# Reading a minibinder's interface with a bacterial PIN domain

The starting design is an 82-residue helical minibinder that rests its second and third helices against a bacterial PIN domain-containing protein.

Target sequence: MNVLLDTNSVLDVLLDRAPCVVEASAVWDACDRGRLVGFLPASTLTDIFSIARRTTDLARAQVAVGLCLAAFAIAPVDRQTLEDATALPGHDFEDNLLVACAIRLGVAAIVTRNGADFAHAPMPVLTPAELMAQL

Starting binder: SNEETAERLEELISRAERKVEAAREAGDEVKEGMAQRYAAKLGYFLAVVESTPDEETVAQVMSFVDRFMTPDDREVEAEITS

Folding the sequences together gives this model.
Amino acid sequence: MNVLLDTNSVLDVLLDRAPCVVEASAVWDACDRGRLVGFLPASTLTDIFSIARRTTDLARAQVAVGLCLAAFAIAPVDRQTLEDATALPGHDFEDNLLVACAIRLGVAAIVTRNGADFAHAPMPVLTPAELMAQL
Amino acid sequence: SNEETAERLEELISRAERKVEAAREAGDEVKEGMAQRYAAKLGYFLAVVESTPDEETVAQVMSFVDRFMTPDDREVEAEITS
Repeated sequence: MNVLLDTNSVLDVLLDRAPCVVEASAVWDACDRGRLVGFLPASTLTDIFSIARRTTDLARAQVAVGLCLAAFAIAPVDRQTLEDATALPGHDFEDNLLVACAIRLGVAAIVTRNGADFAHAPMPVLTPAELMAQL
Repeated sequence: SNEETAERLEELISRAERKVEAAREAGDEVKEGMAQRYAAKLGYFLAVVESTPDEETVAQVMSFVDRFMTPDDREVEAEITS
């Protein structure tokens, strides 16, 4: 089962953000063990690095990127993906980019704790808890 | 010390990579994947240890990485250290 994770689904785990960390960690563990194939847009890794560096330190931010590469597959972000994102009806380019990656990969779901941001997505949008209930 | 930490990580990675090779030769994709993921995590940690002179910072990174060790990772580590 292939899914696309939004940035907060990953940051909740990396930064230990209660209460969301509990269900987000279950998804992370499922991806790390190969029960799921969790995808991150390539652009999400730079966002994760930037936020983690500001919140913790350079060393933890650098190893956090590595931990993501170990647990997740990476959705490419090339010119076509960027053009597709600009053509989508959502109001936020970063959310549209995630949807464009999800469409191109044909994922079964987008995983986010805030489904309202992805109301325009043409596939199921699940919280971490909803995803884990299906496993 | 950071040097001792790096030497230990290099040894664990080497042993895990040997498990990858053995599992690949045996056609055991599950064991191969487990050893690969473990080795990759330690490789990313080692890269940070080698670029970070402050020992307290490396200790904090070690604690952080430990939160991401799965039961599969613990199994690999136990097998290569027994």

The two helices cover a largely nonpolar target surface that includes Val13, Leu14, Val63 and Leu67. The binder's following loop and fourth helix lie beside target Asp32 and Arg33. Every structure and binding outcome here is computed, with nothing measured at the bench.

## The second and third helices

Binder Val48 sits against target Ala59, Gln62 and Val63. Would Val48Ile be a gain or a loss for binding? A predicted loss. Isoleucine reaches the same residues, so its extra carbon may only crowd a space that valine already fills.

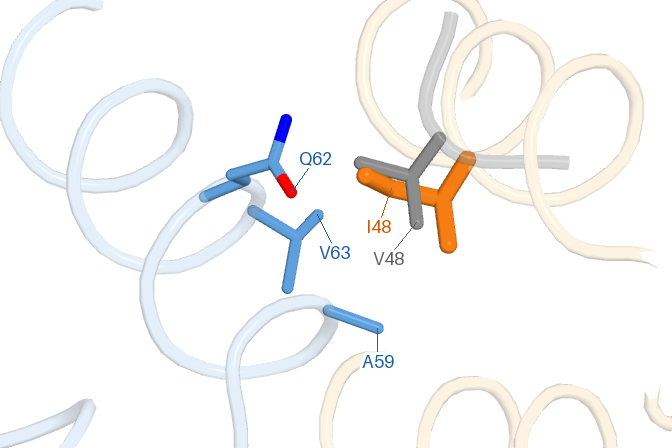
Val48Ile beside target Ala59, Gln62 and Val63, with the old side chain gray, the new one orange and the target's residues blue. In every panel, a dashed line is a polar contact in that particular model; the description keeps to bonds found in a majority of the models.

Binder Lys41 forms a salt bridge with target Asp32 and touches Ala70, while binder Arg67 pairs with target Asp16 and hydrogen-bonds to Val13's backbone. Should we worry about combining Lys41His and Arg67Lys? Yes, binding is predicted to worsen greatly, and no reliable placement emerges. Histidine is shorter and mostly uncharged, and lysine lacks arginine's broad hydrogen-bonding tip, so either replacement could be responsible.

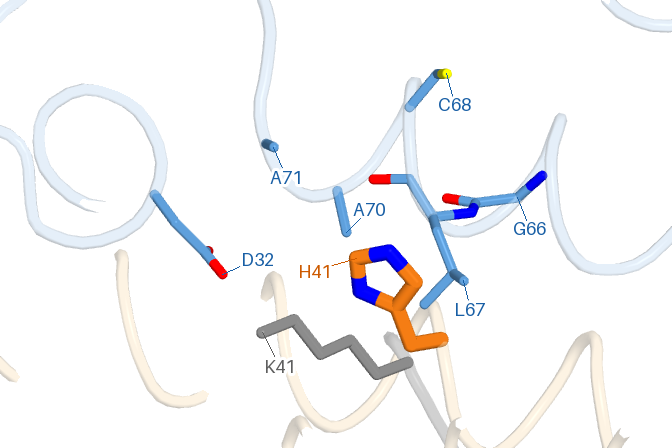
Lys41His, overlaid on the earlier pose, near target Asp32, Leu67 and Ala70.

Binder Phe68 nestles among target Val13, Leu14, Trp28 and Leu67. Does Phe68Ile make a better binder? No, a far worse one in the prediction, with its position uncertain. Isoleucine is still hydrophobic, but branching next to the backbone probably suits this helical site poorly.

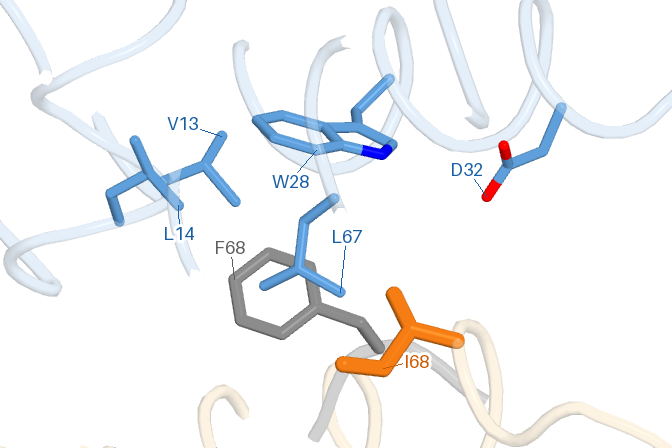
Phe68Ile among target Val13, Leu14, Trp28 and Leu67.

Binder Arg37 hydrogen-bonds to the backbone of target Asp32, whose side chain pairs with binder Lys41. Could Arg37Pro with Lys41Ala give a tighter hold? No, the computed hold is much looser, and the binder finds no convincing seat. Neither new side chain can make those bonds, and proline may also distort the helix, though the effects cannot be separated.

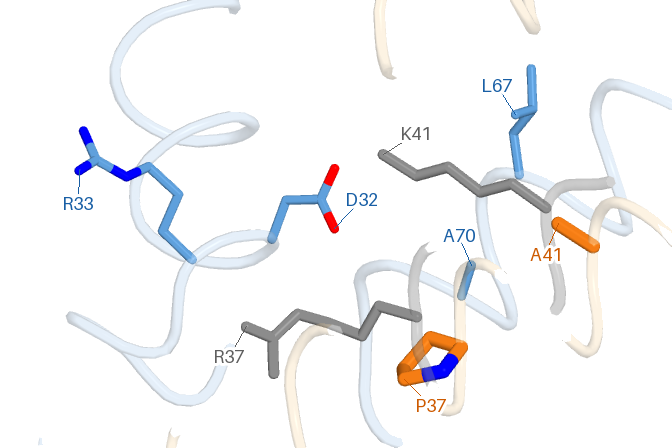
Arg37Pro and Lys41Ala, overlaid on the earlier pose, near target Asp32, Arg33 and Ala70.

Binder Tyr44 lies over target Gly66 and Leu69. Is Tyr44Thr positive, negative or null for affinity? Strongly negative, as modelled. Threonine touches target Val63 and Gly66, while binder Lys41 loses target Ala70 and binder Val65 loses target Val63. In this design, the ring may help support the surrounding packing.

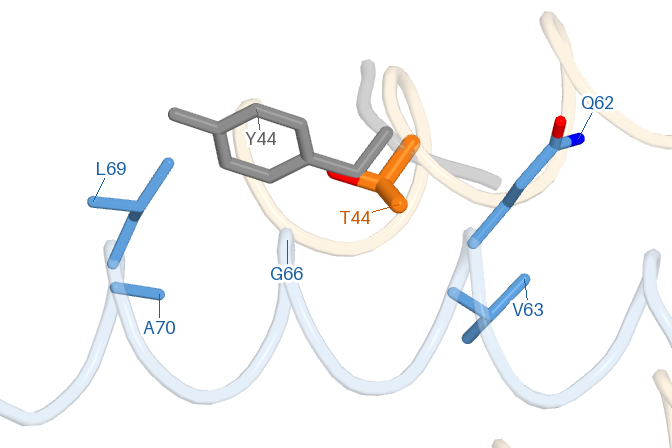
Tyr44Thr facing target Val63, Gly66 and Leu69.

Return to binder Phe68, in the target's pocket around Leu14 and Trp28. Would Phe68Asp be a gain or a loss? A large predicted loss, leaving no dependable picture of the complex. Burying a charge among nonpolar side chains is the likely cost.

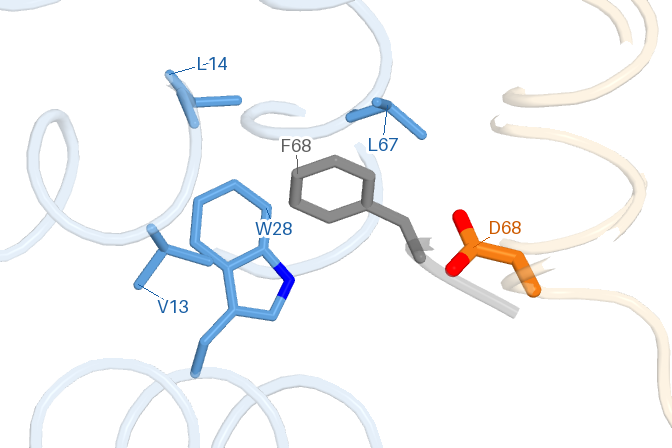
Phe68Asp, overlaid on the earlier pose, among target Val13, Leu14, Trp28 and Leu67.

The next variant alters both the residue in that pocket and the one bonded to target Asp32's backbone. Should we fear that Arg37Lys with Phe68Leu wrecks binding? No, it is expected to enhance it, and this becomes the best design so far.

Binder Lys37 keeps the backbone bond, and Leu68 touches target Val13, Leu14 and Leu67, though not Trp28. New hydrogen bonds join binder Arg67 to target Leu14's backbone and binder Thr70 to target Asp32. Meanwhile, Arg67 loses its salt bridge, and binder Tyr44 and Phe64 lose target Leu69 and Leu67, respectively. Leucine branches farther out than isoleucine and may fit more comfortably, but neither replacement can take sole credit.

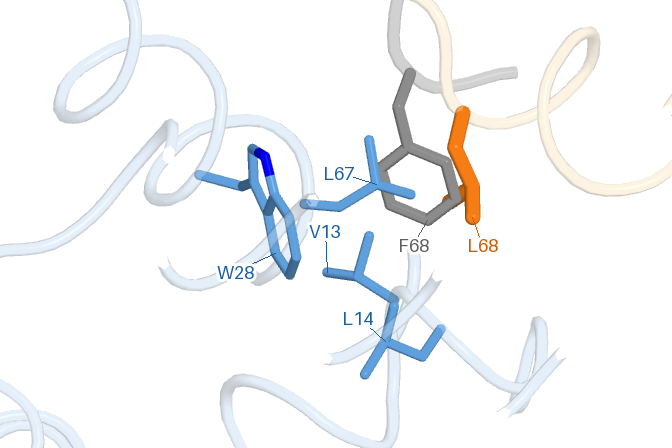
Phe68Leu among target Val13, Leu14, Trp28 and Leu67.

## The loops and the rim

Thr70, in a binder loop, now both touches and hydrogen-bonds to target Asp32. Does Thr70Val improve the binder? No, it is predicted to be far worse, with no trustworthy docking. Valine has nearly the same shape, which points to the missing hydroxyl.

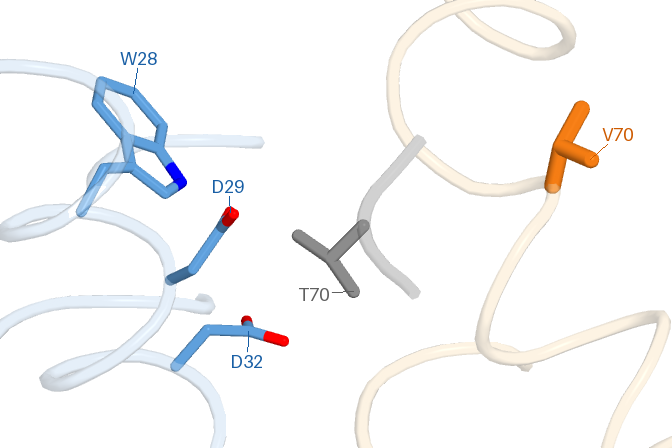
Thr70Val, overlaid on the earlier pose, beside target Trp28, Asp29 and Asp32.

In the best design so far, binder Tyr44 rests only on target Gly66. Could Tyr44Thr tighten the hold here? No, the modelled hold stays similar, and tyrosine is kept. Threonine still meets Gly66, while binder Pro71 gains target Asp29 and binder Val65 loses target Val63. With its contact to target Leu69 already gone, the ring perhaps has less to lose.

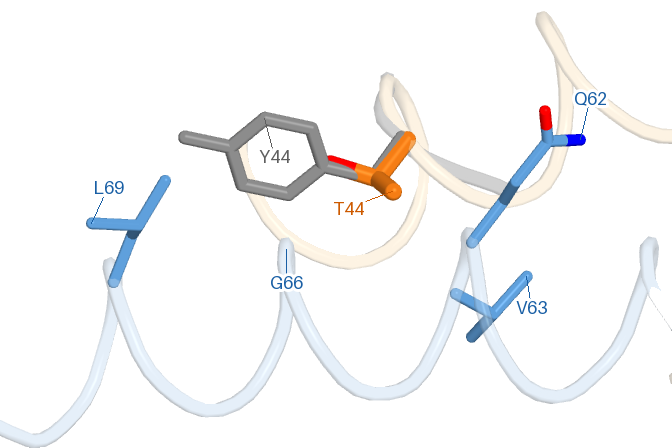
Tyr44Thr near target Gln62, Val63, Gly66 and Leu69.

Binder Thr52 just grazes target Ala59, as binder Pro71 does target Asp29. How would you rate Thr52Ser with Pro71His for affinity? Sharply negative, by prediction. Serine makes no consistent contact, and histidine only brushes target Asp29 and Arg33. Such faint contacts do not explain the drop, although proline might steady the start of the fourth helix.

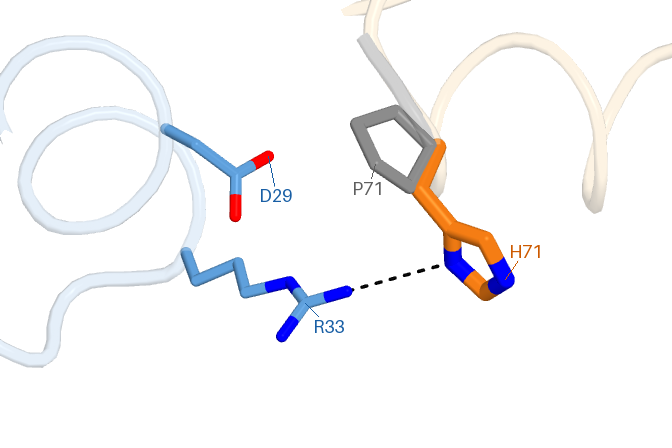
Pro71His beside target Asp29 and Arg33.

## Around the target's Arg60 and Val63

Binder Phe64 presses against target Leu14, Arg60, Val63 and Ala64. Would Phe64Asp be a gain or a loss? A heavy computed loss, with the binding arrangement unresolved. Any attraction to target Arg60 apparently cannot repay the lost hydrophobic packing.

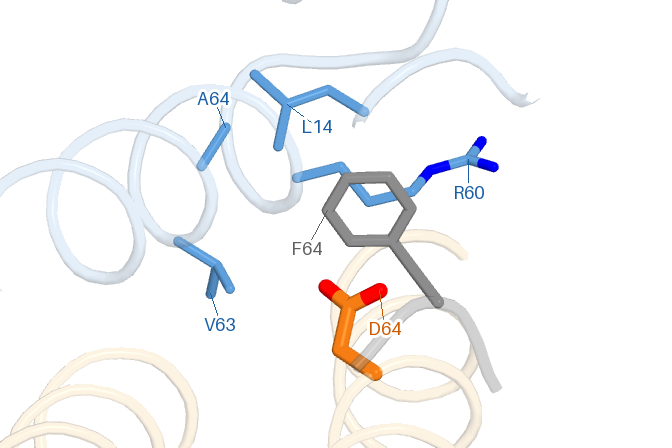
Phe64Asp, overlaid on the earlier pose, among target Leu14, Arg60, Val63 and Ala64.

Binder Gln60 only skims target Asp57 and Arg60. Is Gln60Ile cause for worry? Yes, predicted binding falls steeply, and the binder's placement becomes doubtful. The light contacts offer little explanation, though these charged neighbours may prefer a polar side chain.

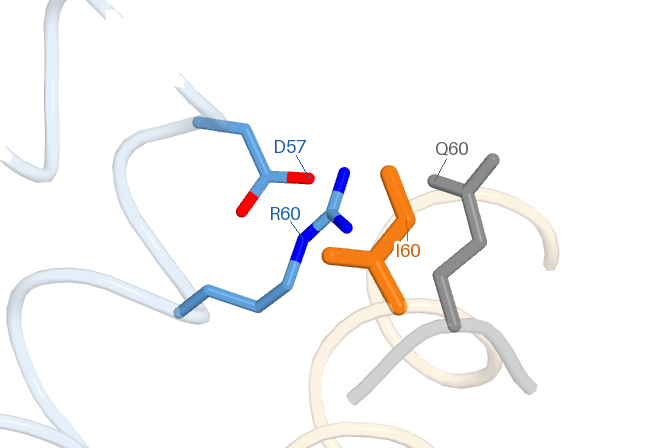
Gln60Ile, overlaid on the earlier pose, near target Asp57 and Arg60.

Binder Phe45 leans on target Val63 and Leu67. Does Phe45Val make a better binder? Yes, according to the prediction, and it is carried forward. Valine scarcely reaches Val63, which binder Val65 also lets go of, but binder Tyr44 regains target Leu69. Removing bulk may let the second helix settle better.

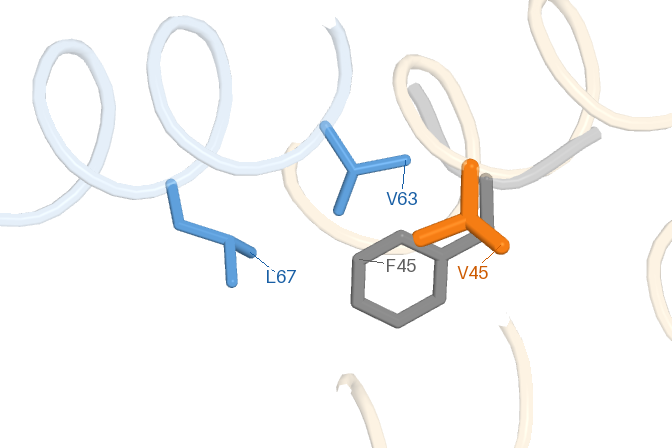
Phe45Val opposite target Val63 and Leu67.

Binder Phe64 still occupies the patch between target Leu14 and Val63. Could Phe64Arg give a tighter hold? No, a much looser one is expected, with no well-defined complex. Arginine brings charge to a nonpolar site and may also be repelled by target Arg60.

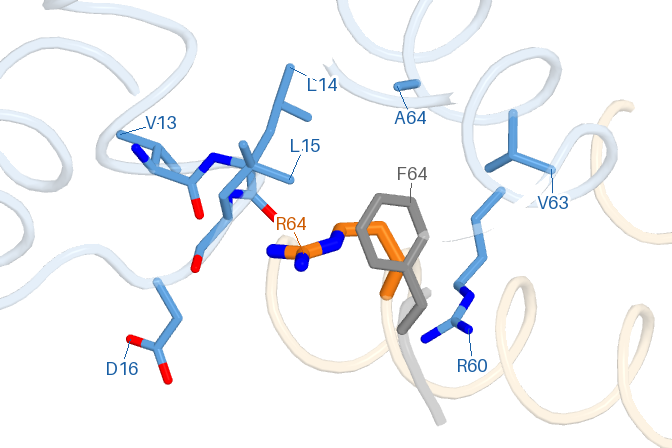
Phe64Arg, overlaid on the earlier pose, near target Leu14, Asp16, Arg60 and Val63.

## From the fourth helix back to the third

Binder Asp72 forms a salt bridge with target Arg33 and lies near the like charge of target Asp32. Is Asp72Ala positive, negative or null for affinity? Positive, as computed, so it joins the best design so far.

Alanine tucks against target Asp32 and Arg33, and its backbone hydrogen-bonds to target Asp29. Binder Met34 now meets target Arg33, and binder Lys37 switches from the backbone of target Asp32 to those of Cys31 and Ala71. Binder Gln60 and Phe64 lose target Arg60 and Leu14, respectively. Relief from repulsion plausibly outweighs the lost salt bridge.

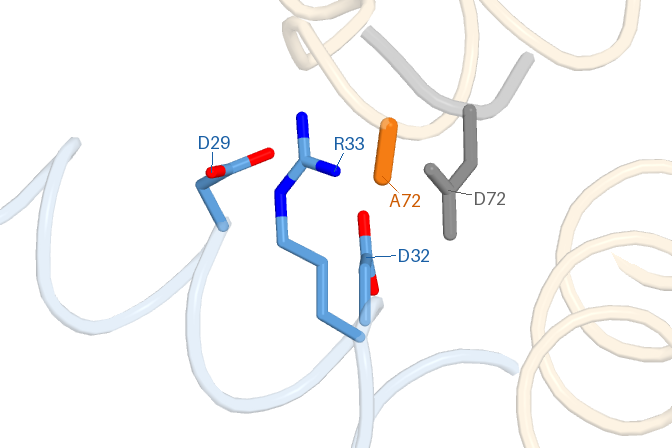
Asp72Ala beside target Asp29, Asp32 and Arg33.

Binder Phe64 now touches target Arg60, Val63 and Ala64. Would Phe64Trp be a gain or a loss? Neither is predicted, so phenylalanine stays. Tryptophan keeps those contacts, reaches target Leu14 and hydrogen-bonds to its backbone. Binder Arg67 recovers its salt bridge with target Asp16, but binder Leu68 loses target Leu67. The site seems to accept either aromatic ring.

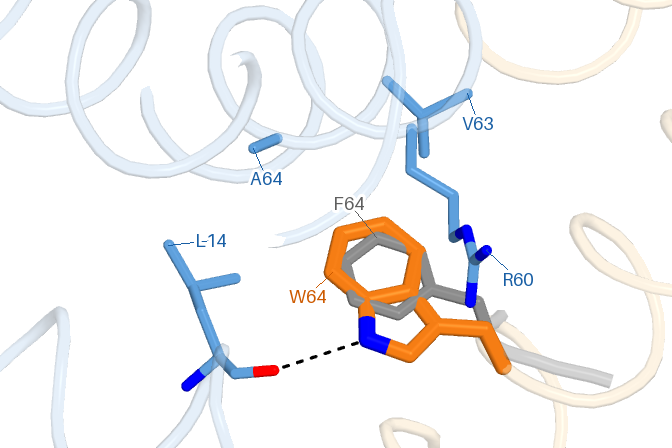
Phe64Trp among target Leu14, Arg60, Val63 and Ala64.

## The whole interface

The best design overall carries Arg37Lys, Phe45Val, Phe68Leu and Asp72Ala. It is predicted to bind far better than the start, with a confidently modelled interface.

Final binder: SNEETAERLEELISRAERKVEAAREAGDEVKEGMAQKYAAKLGYVLAVVESTPDEETVAQVMSFVDRLMTPADREVEAEITS

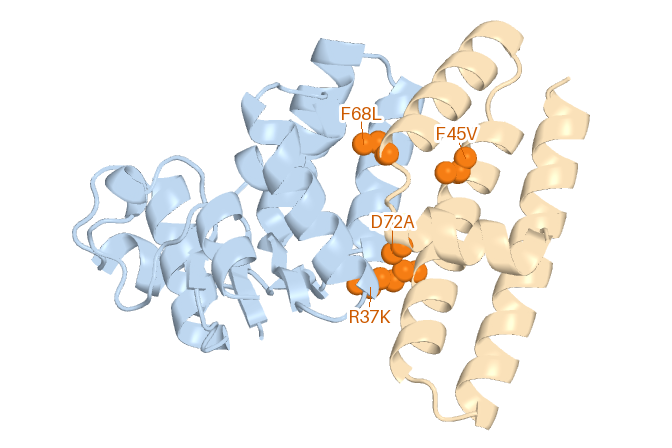
The final complex, with the target pale blue, the binder pale orange and the side chains that differ from the start as orange spheres.

What does this target want? Across its nonpolar surface, the predictions favor an aromatic ring at binder position 64, leucine at 68 (tested together with lysine at 37), and compact valines at 45 and 48. Tyrosine is the safer choice at 44, though its value depends on the surrounding design.

Around that core, they favor a hydroxyl at binder position 70 for target Asp32, a small neutral residue at 72 and polar glutamine at 60. Binder Lys41, Thr52, Arg67 and Pro71 also look worth keeping, although each is changed only in a pair. The predictions argue against either charge at 64, aspartate or isoleucine at 68, extra bulk at 45 or 48, and an acid at 72 beside the target's Asp32.